Interviewer: Which surface of the target does this minibinder cover?

Designer: The target is an acylphosphatase from an unclassified Rickettsiales bacterium. The binder covers a loop displaying two phenylalanines and a neighbouring helix bearing a tryptophan and lysines. All structures and outcomes here are computed, and none is measured.

Interviewer: The target sequence is: MIRKRRNLKCTIFGKVQGVGFRAWVRKNAIKKNIYGWVMNNENGTVELEANGNDYELEGFLDDLKKGSFFSTVKKVEYKYIKFRKLDNFKIVTN

The starting binder is: SLPTREEVIADVVAALGNGAPATPEGLMVLMMRELARIEGEEGERATDAELKAMVRLYLEVYAEKTGRKVTEQQLEDAVDMQAPVVRAQQ

The two are predicted to dock like this:
């Protein structure tokens, strides 16, 4: 059975900037075969888009809710969006 | 040789008591100094295992003294991410 890949858009709230969070997100995305990108927003949140199958994305969401060692994740808002191919997971800077 | 837990506690508590920020950078400075001490005493580079054990101990003590509750996975990820940075700053 071929697993369909989907796209997820997330906004992450908490102490998530200046604490190595984006690098941790990238590391975990690569481990789970997730493609996409992560960036800091000006309002202090972190935004990402992730492409993976249902199992990969579910595990990735669970990781995001826990956060990294130095971060504090208060909320993860997410929605499934229109499929599109994404590159190897990368950190986007403004 | 690796530091004892008591030595790491002393380092971390002193850093926190001096108003050092509860940030990765402050903890990085402590670990860089400790790696330099280990390598100076041994006369050779620390192995990856020695480096990771030292980094893990600092992170564990830091989490304990700052009241952070962390999972084993969060700790392992942090060790994997911090150890190469600590070595690269040498």
């Amino acid at each position: 059975m071929i697993r369909k890949r989907r796209n997820l858009k997330c906004t992450i709230f908490g102490k998530v900037q200046g604490v190595g969070f984006r690098a941790w997100v990238r590391k975990n995305a690569i481990k789970k075969n997730i493609y996409g990108w992560v960036m800091n927003n000006e309002n202090g949140t972190v935004e990402l888009e992730a492409n993976g199958n249902d199992y990969e994305l579910e595990g990735f969401l669970d990781d995001l809710k826990k956060g990294s060692f130095f971060s504090t994740v208060k909320k993860v808002e997410y929605k499934y969006i229109k499929f599109r191919k994404l590159d190897n997971f990368k950190i986007v800077t403004n | 040789s690796l530091p004892t837990r008591e030595e790491v506690i002393a380092d971390v508590v002193a850093a926190l008591g001096n108003g050092a920020p509860a940030t990765p950078e402050g903890l990085m400075v402590l670990m860089m100094r400790e790696l330099a001490r280990i390598e100076g005493e041994e006369g050779e580079r620390a192995t990856d295992a020695e480096l990771k054990a030292m980094v893990r101990l600092y992170l564990e003590v830091y989490a304990e003294k700052t009241g952070r509750k962390v999972t084993e996975q969060q700790l392992e990820d942090a060790v994997d991410m911090q150890a190469p940075v600590v070595r690269a700053q040498q």

How do they meet?

Designer: Binder helices 2, 3 and 4 surround target F69 and F70, while helix 4 also lies against target A23, W24, K27 and K31. Each step edits the baseline, the best design so far.

Interviewer: The first step is A15G/Q73K/P84E.

Designer: It outperforms the start in silico and becomes the baseline. On helix 4, binder Q73 only grazes target K31, whereas K73 forms a salt bridge with target D63 and a hydrogen bond with N28. Binder D77 also gains target N28 but loses K27. The other edits make no steady contact, so the new charge pair is a plausible, unproven cause.

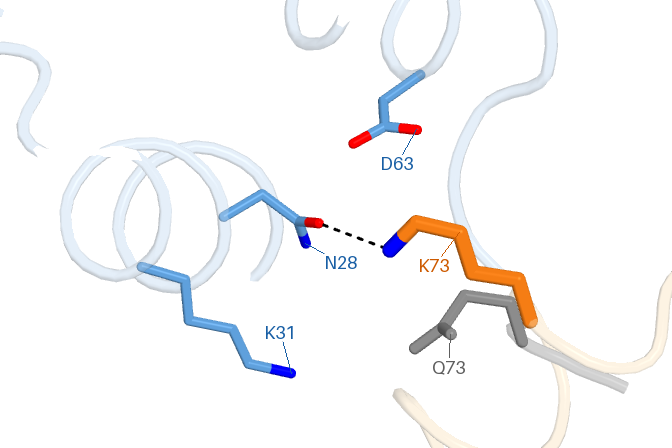
Q73K near target N28, K31 and D63, with old side chains gray, new ones orange and target residues blue. Dashes in these pictures mark polar contacts in a single prediction; the text goes by what most predictions agree on, which may be fewer bonds.

Interviewer: What about K73E/Q74E?

Designer: It is a far poorer predicted binder, with no reliable placement on the target. Glutamate at 73 may repel target D63. Binder Q74 hydrogen-bonds to the backbone of target K66 and G67, and glutamate lacks its donor group.

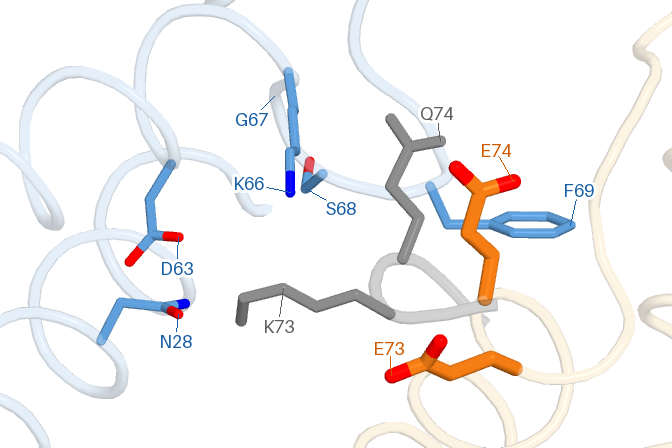
K73E/Q74E near target N28, D63, K66 and G67.

Interviewer: And R68N/V70I/K73R?

Designer: This underperforms badly in silico, leaving the pose uncertain. In the binder's loop, R68 hydrogen-bonds to the target backbone around F70, and V70 touches target F69. Asparagine may be too short and isoleucine too bulky, while arginine at 73 at least keeps the charge.

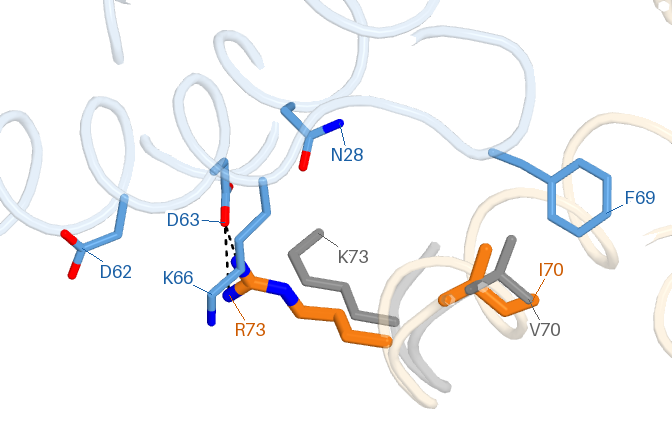
V70I/K73R near target N28, D63 and F69.

Interviewer: Next is A22G/E44R/Q89H.

Designer: These edits are predicted to stabilize the complex and are carried forward. Two sit in binder loops and one ends helix 4. None touches the target steadily before or after, so contacts don't explain the gain.

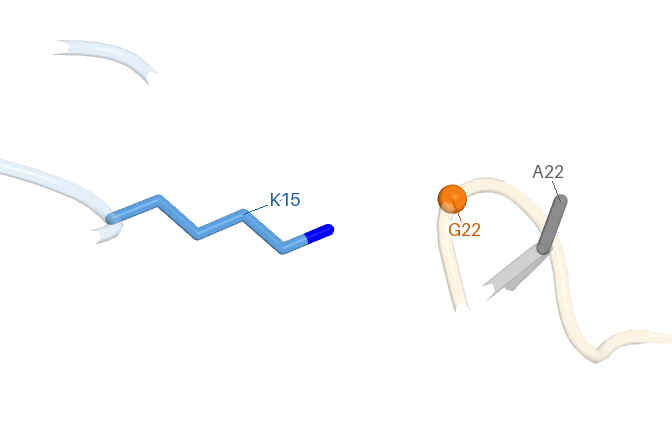
A22G near target K15, with the old binder overlaid on the new pose.

Interviewer: How does L27F/L75Y/A78I fare?

Designer: It is expected to hurt greatly, and no convincing complex forms. Binder L27, on helix 2, rests against target F70, while L75 and A78, on helix 4, contact F69. All three grow, probably crowding the space those rings occupy.

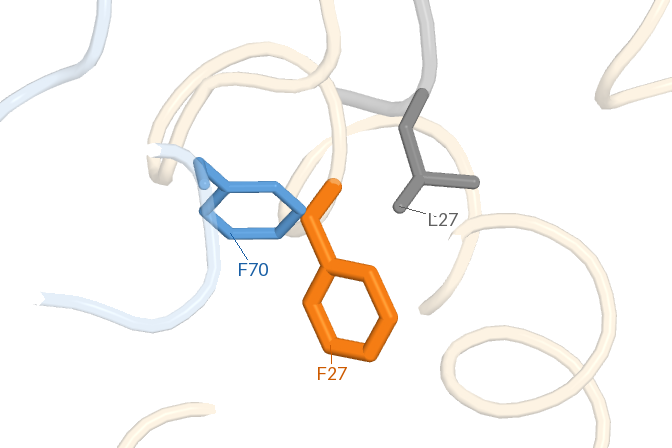
L27F beside target F70.

Interviewer: Then P24W/D77W/D80Q?

Designer: The set is predicted to be very harmful, with no dependable pose. Binder P24, on helix 2, fits against target V19 and F70, where tryptophan may be too large. On helix 4, D77 hydrogen-bonds to target W24 and pairs with K31, so replacing it sacrifices a salt bridge. Binder D80 only brushes target K27.

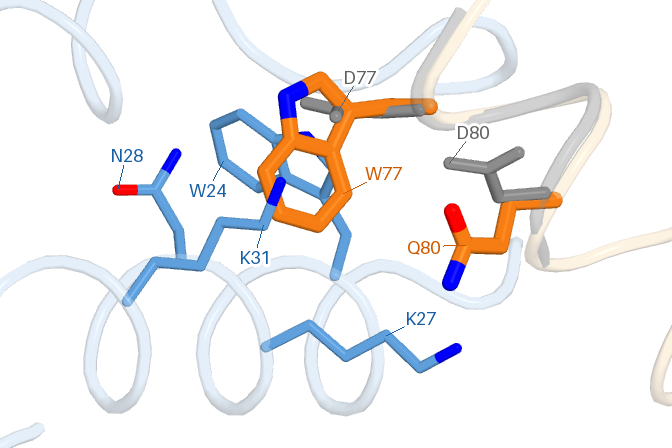
D77W/D80Q near target W24, K27, N28 and K31.

Interviewer: What happens with L27V/L59F/D77E/D80E?

Designer: It is predicted to be harmless but no better, so the baseline stays. Binder V27 loses target F70, while F59, on helix 3, keeps both phenylalanine contacts. Binder E77 retains the hydrogen bond to target W24 but loses K31, and E80 makes no steady contact. Among other shifts, binder E84 pairs with target K27, so gains may offset losses.

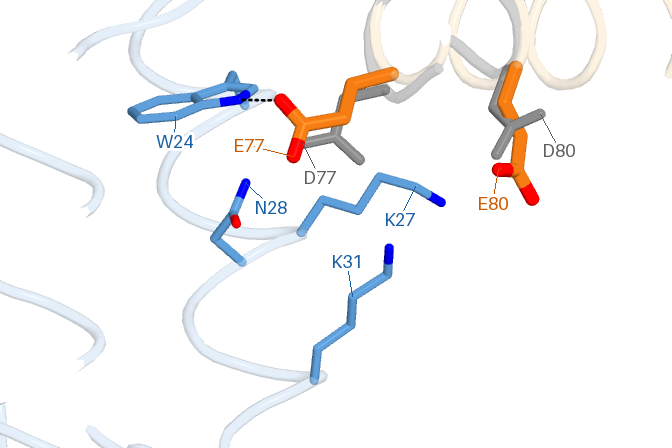
D77E/D80E near target W24, K27, N28 and K31.

Interviewer: And A36N/R68K/V86I?

Designer: In silico it ties with the baseline and is not kept. Binder K68 lies against target F69 and F70 and preserves arginine's hydrogen bond to the S71 backbone, though not to F69. A long, positive side chain seems sufficient. The other two positions make no steady contact.

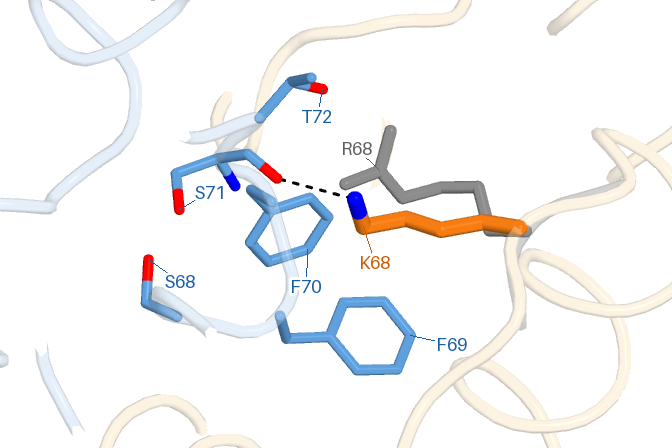
R68K beside target F69, F70 and S71.

Interviewer: Now P24V/R68I/A78Y.

Designer: Severe destabilization is predicted, and the binder's position becomes uncertain. Isoleucine cannot make binder R68's side-chain hydrogen bonds, tyrosine at 78 may collide with target F69, and valine reshapes the contact with target V19 and F70. Any could be responsible.

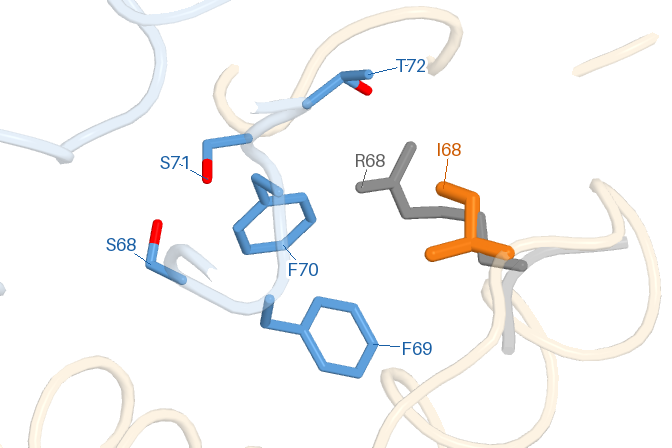
R68I near target F69, F70 and S71, with the variant overlaid on the earlier pose.

Interviewer: What of P24F/Y62N/A63M/Q74A?

Designer: It underperforms by a wide margin in silico, without a credible pose. On helix 3, asparagine removes binder Y62's ring from target F69 and F70. Larger side chains at 24 and 63 may crowd those same residues, and alanine gives up binder Q74's hydrogen bonds.

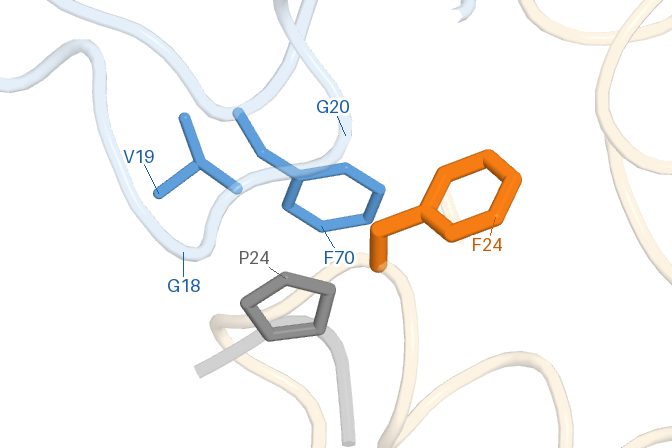
P24F near target V19 and F70.

Interviewer: Next, Y62W/L75A/A78D.

Designer: This is a much poorer predicted binder, with no trustworthy placement. All three baseline residues touch target F69. Position 62 stays aromatic, but alanine at 75 removes hydrophobic surface, and aspartate at 78 would put a charge against the ring, which is usually costly.

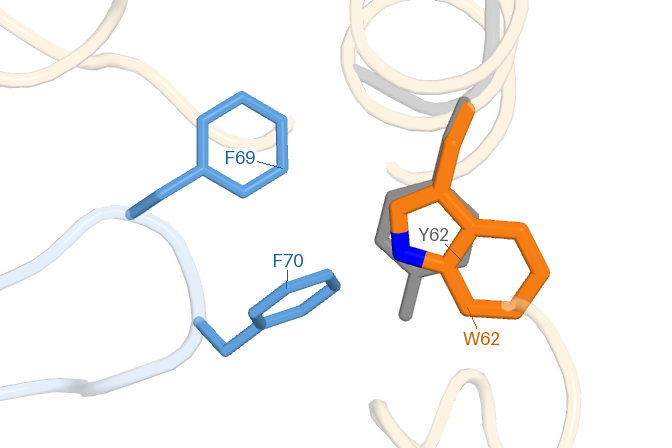
Y62W near target F69 and F70, with the variant overlaid on the earlier pose.

Interviewer: How about N18Q/L27M?

Designer: The pair is expected to help and joins the baseline. Binder M27 contacts target F70 as leucine does, and its flexible chain may fit the ring better. Position 18, on helix 1, makes no steady contact, but the two effects aren't separated.

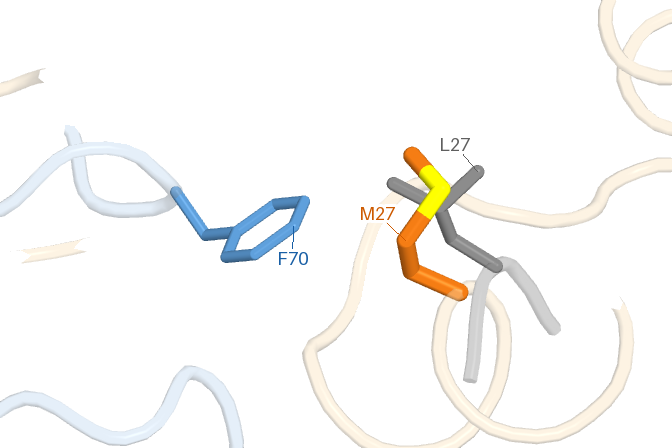
L27M beside target F70.

Interviewer: And L59F/D77A?

Designer: It is predicted to destabilize the complex sharply, leaving no clear pose. Binder L59 touches both target phenylalanines, but L59F is tolerated in an earlier combination. Suspicion therefore falls on D77A, which removes hydrogen bonds to target W24 and N28 and the salt bridge with K31.

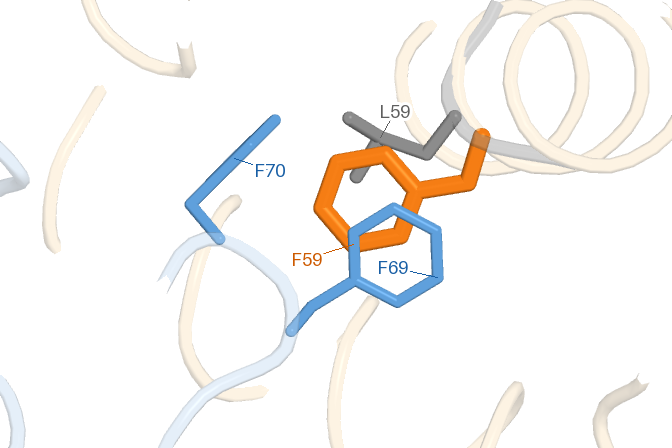
L59F beside target F69 and F70.

Interviewer: What does A20L/R33K/Y62W/R68K do?

Designer: It makes a better predicted binder and becomes the baseline. Binder W62 keeps tyrosine's contacts with target F69 and F70, perhaps covering them more fully. Binder K68 touches target F70 and holds the S71 backbone, losing arginine's bond to F69. Positions 20 and 33 make no steady contact. No edit is isolated, but tryptophan's fit here suggests that L75A or A78D explains the earlier loss.

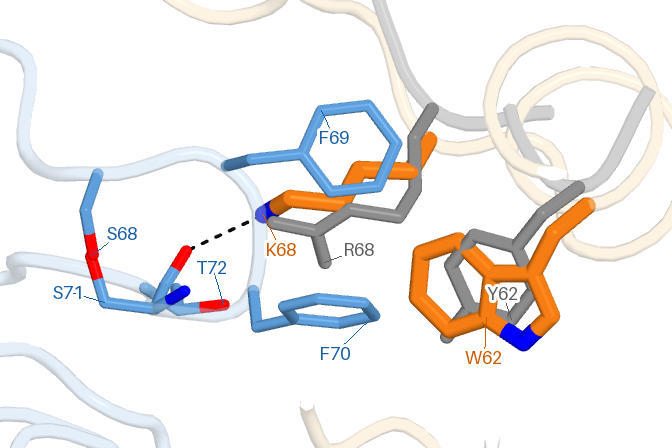
Y62W/R68K beside target F69, F70 and S71.

Interviewer: Then K68S/D77Y/M81L?

Designer: These are expected to hurt considerably, and the pose is unresolved. Serine probably cannot reach target S71, and tyrosine removes the charge facing K31. On helix 4, binder M81 lies across target A23, W24 and K27, where branched leucine may fit less well.

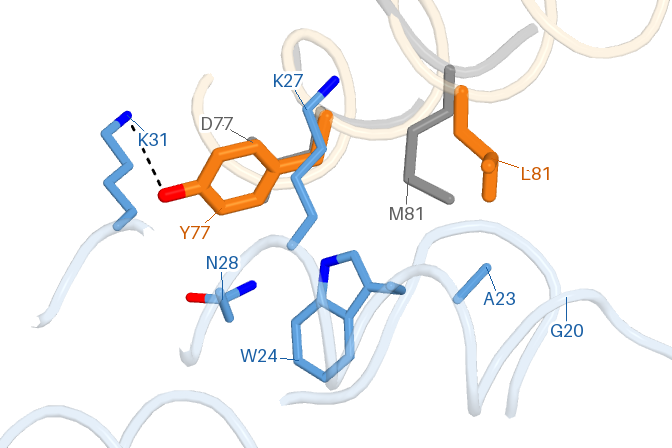
D77Y/M81L near target A23, W24, K27 and K31.

Interviewer: And K73L/M81Y?

Designer: It underperforms heavily in silico, so the baseline stands. Binder L73 loses target N28 and D63, only skimming K31. Binder Y81 contacts target G20 and A23, leaving W24 and K27, and D77 loses both hydrogen bonds. New contacts, including salt bridges from binder D77 and D80 to target K27, apparently don't compensate.

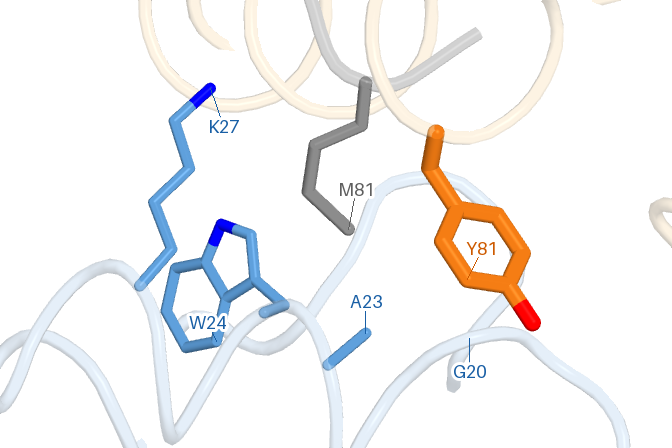
M81Y near target G20, A23, W24 and K27.

Interviewer: Which design is best overall?

Designer: The baseline reached with A20L/R33K/Y62W/R68K, which also carries A15G/Q73K/P84E, A22G/E44R/Q89H and N18Q/L27M. It is a far better predicted binder than the start, with a confidently modelled interface.

Its sequence is: SLPTREEVIADVVAGLGQGLPGTPEGMMVLMMKELARIEGEEGRRATDAELKAMVRLYLEVWAEKTGKKVTEKQLEDAVDMQAEVVRAHQ

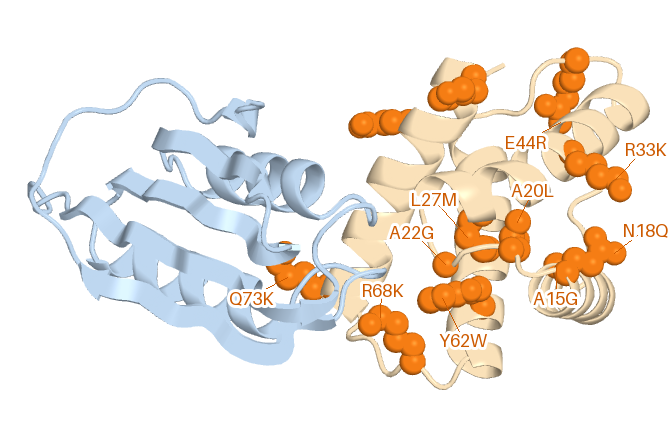
The final complex, with the target pale blue, the binder pale orange and side chains that differ from the start as orange spheres.

Interviewer: So what does this target want?

Designer: The predictions favor a snug hydrophobic pocket around target F69 and F70: small residues at binder 24, 63 and 78, an aromatic at 62, and medium hydrophobics at 27, 59, 70 and 75, with phenylalanine apparently tolerated at 59. Around the rim, they favor lysine or arginine at binder 68 and glutamine at 74 for the target's loop backbone, lysine at 73 for target D63, an acid at 77 for W24, and methionine at 81 against the target helix.

Since the edits come in groups, the cautions are inferences: avoid bulk at 24 and 78, charge inside the pocket, short side chains at 68, and removing the charges at 73 and 77.